Side-chain replacements in a minibinder for a bacterial Rieske domain-containing protein

The target was a bacterial Rieske domain-containing protein, possibly represented by a single domain.

Target sequence: MPKPKILFFLISLFFLAHCNDIHDVIPSIPVNIILDTNTDLANLGVGNSIICPKPGGYMGIVIYRSDLDRFFAFERTCSYYPNDTSAVEIEKGSNILYCPKCGSKYVITEDEAMVLQGPANMSLKSYRTFINSNRLYITN

Starting minibinder sequence: DLIKKIRKLIKLIKQRIIALKKYYNIRKEVQKILNKSKKHSSKSKRLKKILKALKKLEKTIIIRIIKTIIKVIILVIKLKAA

Predicted complex (target, then binder):
Amino acid sequence: MPKPKILFFLISLFFLAHCNDIHDVIPSIPVNIILDTNTDLANLGVGNSIICPKPGGYMGIVIYRSDLDRFFAFERTCSYYPNDTSAVEIEKGSNILYCPKCGSKYVITEDEAMVLQGPANMSLKSYRTFINSNRLYITN
Amino acid sequence: DLIKKIRKLIKLIKQRIIALKKYYNIRKEVQKILNKSKKHSSKSKRLKKILKALKKLEKTIIIRIIKTIIKVIILVIKLKAA
């Protein structure tokens, strides 16, 4: 019978080998964006999304406002990478994003833009966000 | 100014109701797609995860609406008392 310490070590090695960040497929660039919620985001109402008015990310950033002080940010690069290097667009009047090239659709549920319809099979890359005073910070 | 604060809160309630309608409509569409999908497939599992997330979010928004309505009522009482 194998010793239990050896079995535990082999199980740990298995988990380490399978611990991949699937969002590492999308090229990583530094992101550090600061937006004034009263001016830069003046037209972003609760429950709506806009394209970030400042450049950032690989192909741009979508900003979703779920409530007065709750903002979320997603990379526009379609997650069907490397097969599709197209920027997702906002489906007007909804919380759905779509890729015009491959046809994938994503639903925003706050901190995740989940795949509703393929061929993509993983969520969009998310960025960290926080509010301080009237400023929204978006970072890797 | 109490009147201005009350107006801002009412606008917020309206925005939250619009957001709630958007999530409800998406959830209904996702349910339709799920009903057509193959049982126990990876697509079915993904759609169920989306439904669960949408249901939680809708409940959160409803609670925020109710709390804000109560806040408006309290402010109206204060306005009438002044």

Every structure here, and every gain, loss or lack of effect, was estimated by computation rather than measured.

The first variant carried Y23R, in the binder's first helix. Tyr23 had hydrogen-bonded to the target's Tyr64 and Asn95 and rested against the latter. Predicted binding was essentially unchanged, so the starting design remained the incumbent. Arg23 lay against both target residues, kept the bond to Tyr64 and added one to the backbone of target Ile108. Elsewhere, binder Lys22 lost a backbone bond and binder Ile26 left target Val107, so gains and losses may have cancelled.

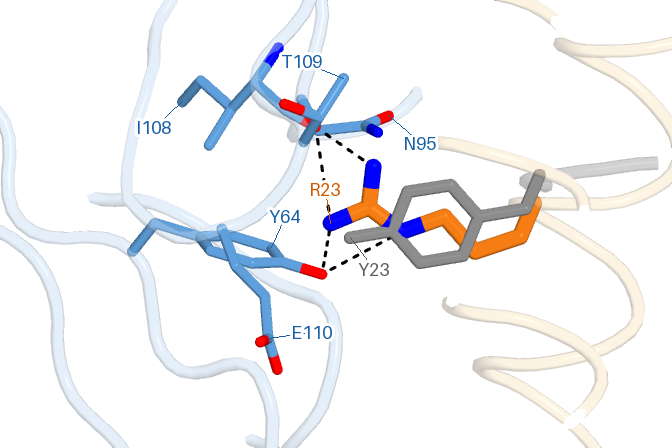
Y23R beside target Tyr64, Asn95 and Ile108, with the old side chain in gray, the new one in orange and target residues in blue. Throughout, dashed lines are the polar contacts of just the one model drawn; a bond that most other predictions lack is treated as absent in the text.

L47F altered a residue of the binder's second helix that only grazed target Leu116. The calculation had no real preference, and the replacement was dropped. Phe47 made no better contact than leucine had, suggesting that the position was too peripheral to use extra bulk. Binder Tyr23 also lost its hydrogen bond to target Asn95.

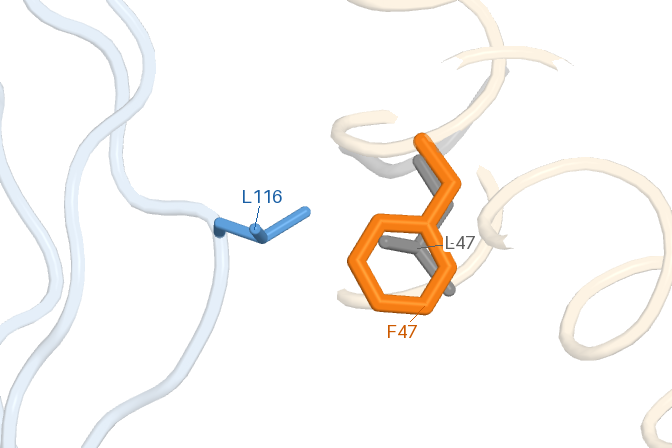
L47F near target Leu116.

Q15H, R16V, A53L and L54S came together. On the first helix, Gln15 had rested on target Val46 and Arg16 had formed a salt bridge with target Asp67; on the second, Ala53 lay against target Thr109, which Leu54 just brushed. The variant was strongly disfavored by the calculation and was discarded. No reliable binding arrangement emerged, so there were no new contacts to inspect. Disturbing both helices at once may have been too much, but no single replacement could be blamed.

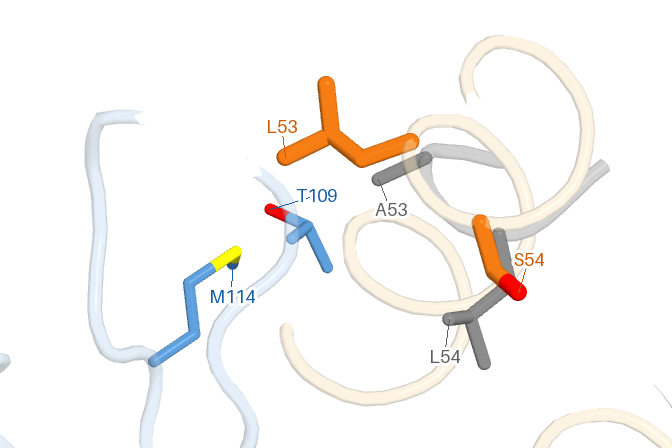
A53L and L54S with target Thr109 and Met114.

Another variant combined L12F, R46A, I50R and L57F. Binder Leu12 had lightly touched target Val46, Asp67 and Leu68, while binder Arg46 lay on target Val115 and bonded to its backbone. Binder Ile50 sat against the target's Val107, Met114 and Leu116, and binder Leu57 against its Thr109 and Glu110. The modelled interface deteriorated sharply, and the incumbent stayed. The binder could not be placed with confidence. Putting a charged arginine at position 50 against a hydrophobic patch was a plausible cause, though it was not tested alone.

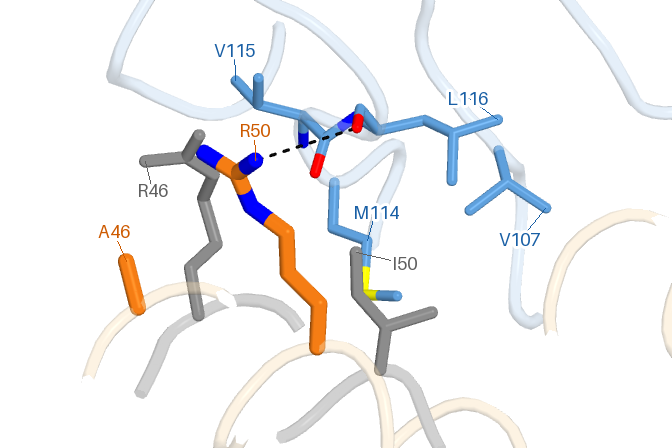
I50R and R46A with target Val107, Met114, Val115 and Leu116.

Y23F, S42F, S44A and K49R followed. Binder Tyr23 had its bonds to target Tyr64 and Asn95, binder Lys49 leaned on target Met114, and neither serine, both in the second helix, made lasting contact with the target. This set was predicted to stabilize the complex, and it became the incumbent. Phe23 gave up the hydrogen bonds but stayed against Asn95, while Arg49 kept Met114 and formed a salt bridge with target Glu112. Phe42 and Ala44 remained out of contact. Binder Leu12 settled onto target Val46, and binder Lys22 and Arg46 lost bonds to the target's backbone. The new salt bridge could explain the gain, as could alanine's preference for helices, but the credit belonged to the group.

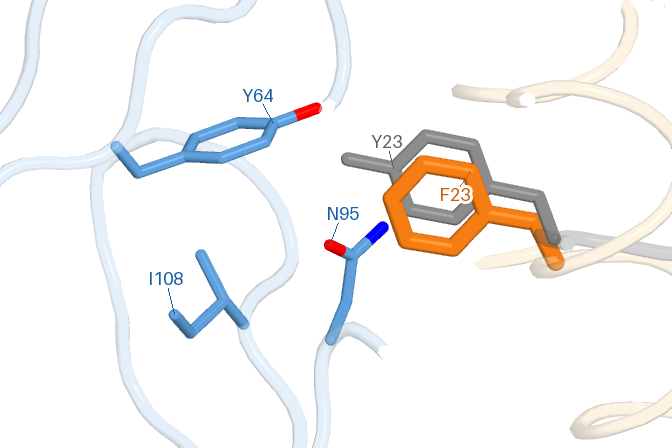
Y23F with target Tyr64, Asn95 and Ile108.

The next replacements were K22R, K28Q, H40G and R46Q. Binder Lys22 had hydrogen-bonded to target Asn48 and binder Arg46 had rested on target Val115; Lys28 and the loop residue His40 had no persistent target partners. The variant was about level by the score and was not kept. Arg22 retained Asn48, bonded to the backbone of target Gly47 and Gly93, and lay along Gly93 and Ser94. Gln46 only skimmed target Val115 and Asn121, binder Phe42 met Asn121, and positions 28 and 40 stayed clear. A richer polar network did not bring a net gain, perhaps because such bonds largely replace bonds to water.

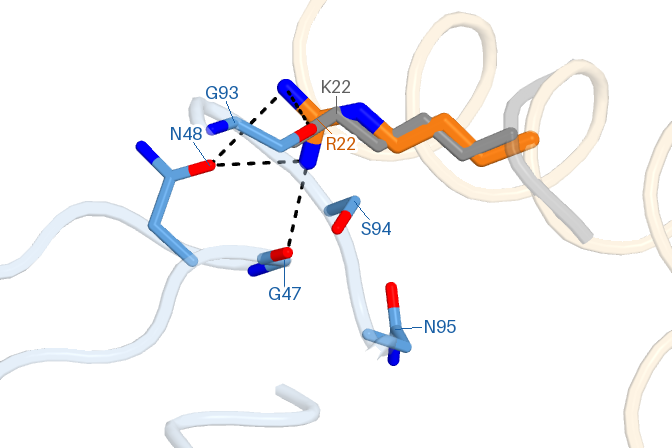
K22R with target Gly47, Asn48, Gly93 and Ser94.

L12M, K22Q and R64I were then combined. Binder Leu12 had nestled against target Val46 and Leu68, and binder Lys22 bonded to target Asn48. Binder Arg64, on the second helix, formed salt bridges with target Asp67 and Glu110, despite lying near target Arg70. Predicted binding was much weaker, and the variant was set aside. The model gave no dependable placement. Losing the positive charge between those acidic residues may have mattered, although the other replacements could have contributed.

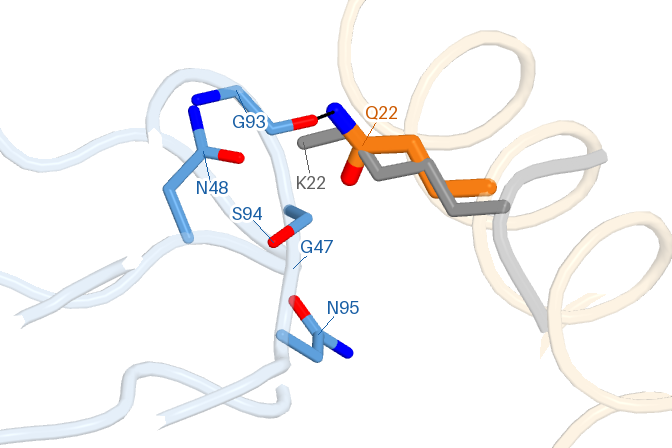
K22Q with target Gly47, Asn48 and Gly93.

A19S stood alone, at a first-helix position where alanine had made only glancing contact with target Gly47. The modelled interface improved, and Ser19 entered the incumbent. The serine itself touched target Gly47 and Tyr64 only faintly. Around it, binder Lys22 regained its bond to the Gly47 backbone and binder Ile26 met target Asn95, while binder Ile50 left target Val107. A small shift in how the helix sat was possible, but serine's own contacts did not explain the gain.

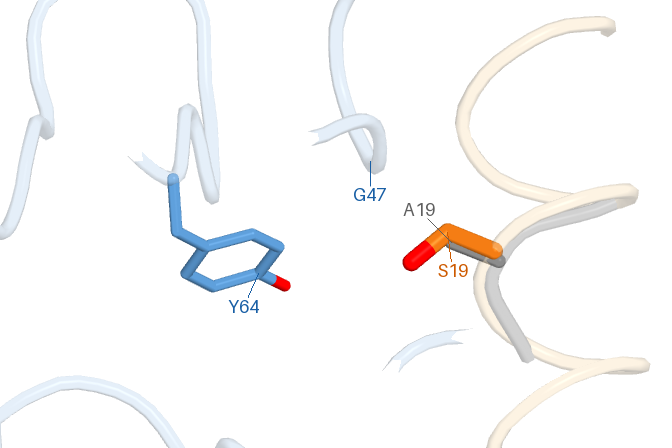
A19S with target Gly47 and Tyr64.

F23M, R46L and R64L changed the binder residues that had rested on target Asn95, leaned on target Val115 and paired with target Asp67, respectively. The variant was inferior by the score and was not adopted. Met23 only brushed target Tyr64 and Asn95, Leu46 no longer held the target, and Leu64 merely grazed Asp67. Binder Leu12 and Ile26 also slipped off target Val46 and Ile96. Purely hydrophobic side chains probably suited these partly polar surroundings poorly, leucine being unable to form a salt bridge, but the individual effects were not separable.

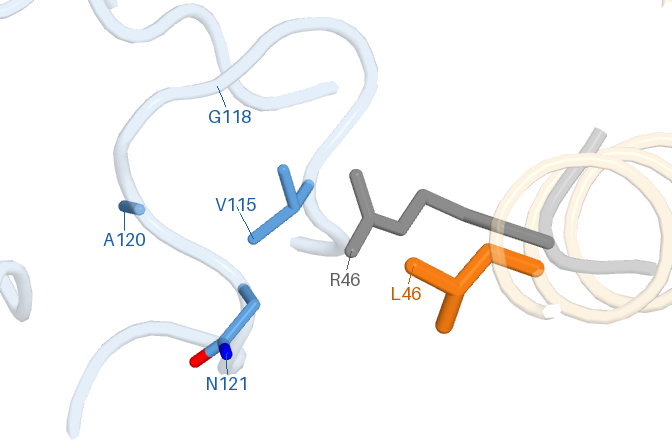
R46L with target Val115 and Asn121.

S19L, I50L and A53R were tried next. Binder Ser19 had been in light contact with target Gly47 and Tyr64, Ile50 lay on target Met114 and Leu116, and Ala53 on target Thr109. The calculation favored this variant, and all three replacements were carried forward. Leu19 fitted against Gly47, whose lack of a side chain leaves room for close approach. Leu50 covered target Val107 as well as Met114 and Leu116. Arg53 stretched over Thr109 and Met114 and formed a salt bridge with target Asp111. Binder Ile26 lost target Asn95. Fuller packing and charge complementarity probably outweighed that loss, though their shares were unknown.

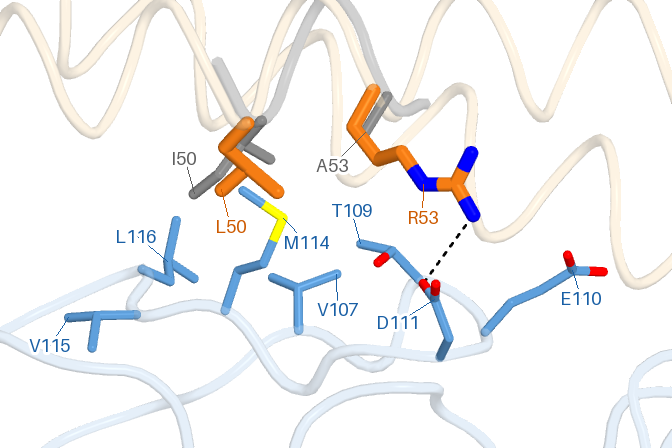
I50L and A53R with target Val107, Thr109, Asp111, Met114 and Leu116.

One variant grouped R16N, K22Y, F23S and R64Q. Binder Arg16 and Arg64 had both paired with target Asp67, and Arg64 with Glu110 too. Binder Lys22 bonded to target Gly47 and Asn48, and binder Phe23 rested on target Asn95. The set was predicted to destabilize the complex severely, leaving the incumbent in place. No trustworthy model of the complex resulted. Removing both partners of Asp67 while shrinking residue 23 may have taken away too much support at once.

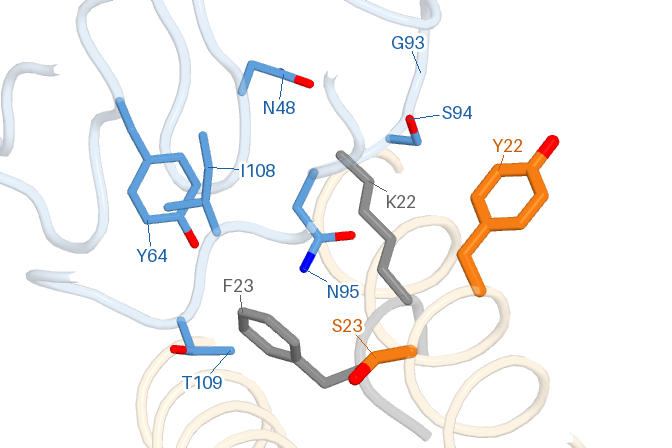
K22Y and F23S with target Asn48, Tyr64, Gly93 and Asn95.

R16F was tested by itself, replacing a binder arginine that formed a salt bridge with target Asp67. Predicted binding hardly moved, and Arg16 was retained. Phe16 lay against target Val46 and Asp67, and binder Arg64 gained a bond to the backbone of target Ser66. The salt bridge from position 16 was apparently dispensable when a large ring supplied packing instead.

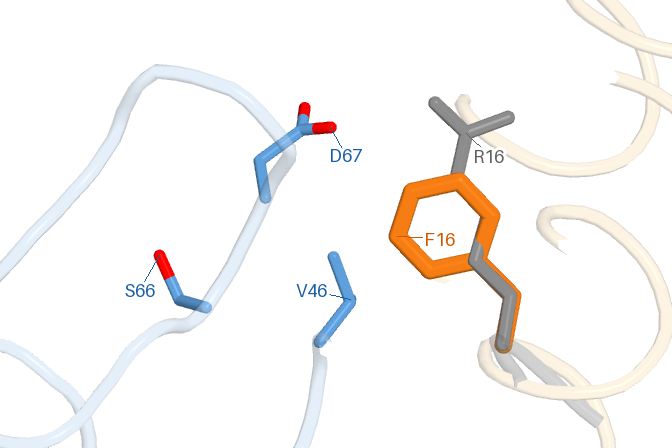
R16F with target Val46, Ser66 and Asp67.

F23Y restored the original tyrosine where the binder's phenylalanine had rested on target Asn95. The modelled interface neither improved nor deteriorated appreciably, so Phe23 stayed. Tyr23 hydrogen-bonded to target Tyr64, Asn95 and the Ile108 backbone. Binder Ile26 regained Asn95, and binder Arg53 bonded to the backbone of target Thr109. The hydroxyl's bonds may only have repaid the cost of removing it from water. This also suggested that Y23F had not driven the earlier gain, although the background had since changed.

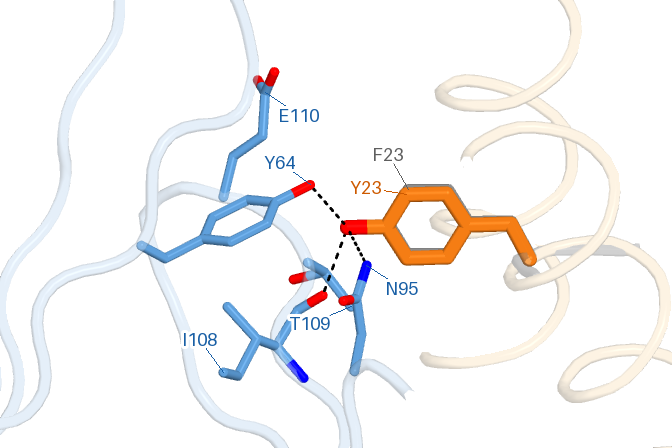
F23Y with target Tyr64, Asn95 and Ile108.

K5Q, R16F and K22N all fell in the binder's first helix. Lys5 had no regular target contact, Arg16 paired with target Asp67, and Lys22 bonded to target Gly47 and Asn48. The calculation found little difference, and the incumbent was kept. Gln5 stayed away from the target, Phe16 again met target Val46 and Asp67, and Asn22 bonded instead to the backbone of target Gly93. Binder Arg53 and Arg64 added bonds to the target's backbone. Position 22 seemed able to change polar partners without needing a charge.

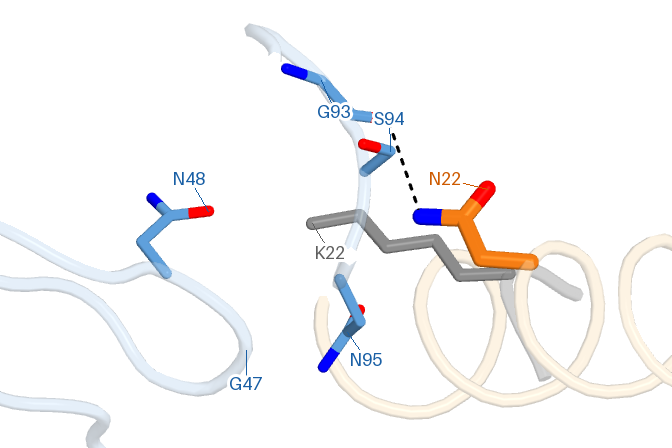
K22N with target Gly47, Asn48 and Gly93.

V30A shortened a first-helix side chain of the binder that just reached target Leu116. The result was comparable by the score, and Val30 remained. Alanine kept the same marginal contact, so the valine had probably contributed little to the interface.

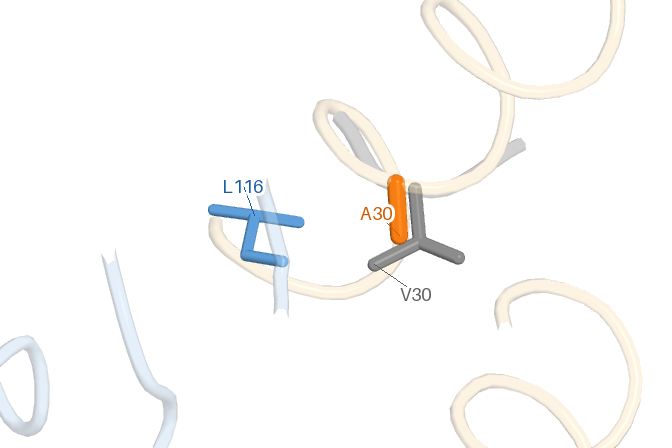
V30A near target Leu116.

L9N, L19Q, K22R and R46Q formed another variant. Binder Leu9 had stood clear of the target, Leu19 lay on target Gly47, Lys22 bonded to target Gly47 and Asn48, and Arg46 rested on target Val115. Predicted binding stayed about the same, and none was adopted. Asn9 also stood clear. Gln19 kept Gly47 and bonded to target Tyr64 and the Ser66 backbone, Arg22 again extended to target Gly93, and Gln46 kept Val115 while bonding to the backbone of target Asn121. Once more, added hydrogen bonds seemed to do little beyond replacing water.

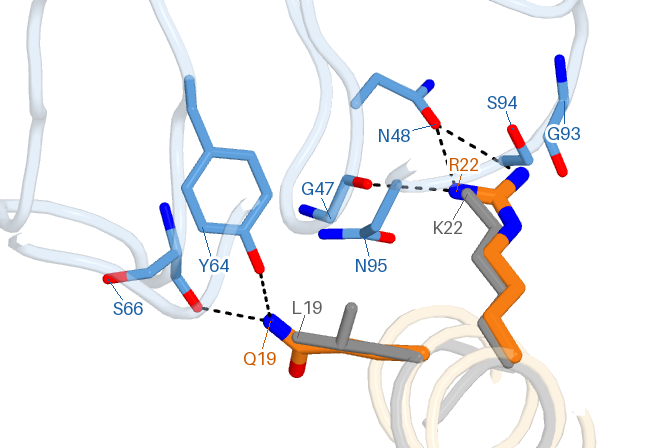
K22R and L19Q with target Gly47, Asn48, Tyr64, Ser66 and Gly93.

R46Q was also examined alone, at the binder arginine that rested on target Val115. It was predicted to leave the stability of the complex much as it was, and the incumbent stood. Gln46 preserved that contact and bonded to the backbone of target Asn121, implying that a long polar side chain sufficed here without a positive charge.

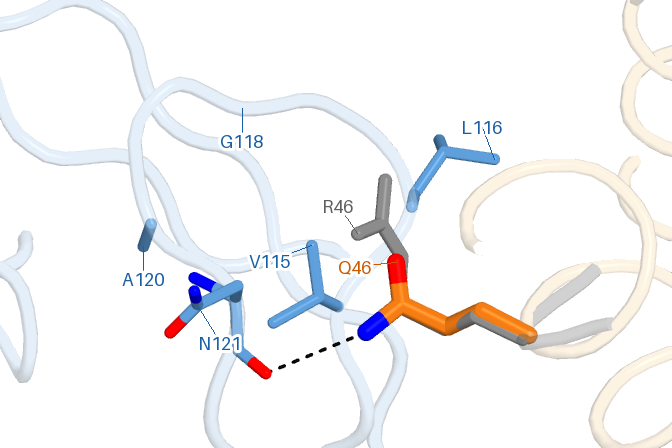
R46Q with target Val115 and Asn121.

The best design overall was therefore the incumbent established by S19L, I50L and A53R. Relative to the start it carried A19L, Y23F, S42F, S44A, K49R, I50L and A53R. It was far superior by the score, and its interface was predicted with confidence.

Final sequence: DLIKKIRKLIKLIKQRIILLKKFYNIRKEVQKILNKSKKHSFKAKRLKRLLKRLKKLEKTIIIRIIKTIIKVIILVIKLKAA

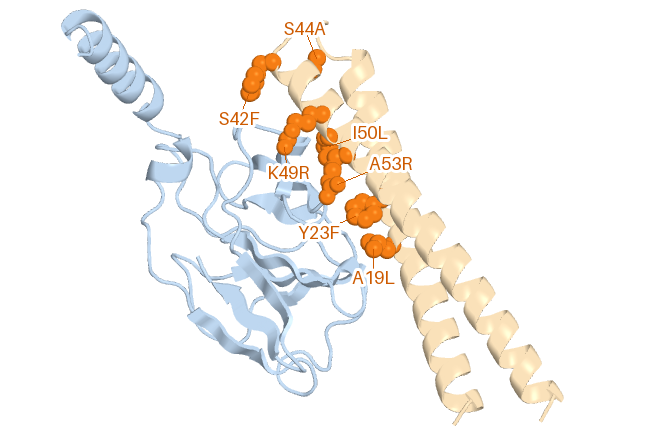
The whole final complex, with the target in pale blue, the binder in pale orange and side chains that differ from the start as orange spheres.

For this target, the predictions favored hydrophobic packing bordered by positive charge. On the binder's second helix, that meant an aliphatic residue such as Leu50 on target Val107, Met114 and Leu116, with Leu57 over target Thr109 and Glu110. Binder Arg49, Arg53 and Arg64 met the target's acidic Glu112, Asp111, Glu110 and Asp67. The first two arrived in favored groups, and every variant lacking Arg64 was disfavored, though none of these effects was isolated. Position 46 accepted arginine or glutamine against target Val115.

On the first helix, the favored design placed Leu12 and Gln15 on target Val46, Leu19 on Gly47, and Ile26 on Ile96 and Val107. Serine had been favored over alanine at position 19, and glutamine was tolerated there in combination. Position 23 accepted phenylalanine, tyrosine or arginine against target Asn95; position 22 accepted lysine and, in combinations, arginine or asparagine; and position 16 accepted arginine or phenylalanine. Extra hydrogen bonds and changes at the marginal positions 30 and 47 generally offered little. With the caveat that these changes came in groups, the predictions argued against placing a charge at position 50, shrinking position 23, or stripping several polar contacts at once, especially those to the target's acidic residues.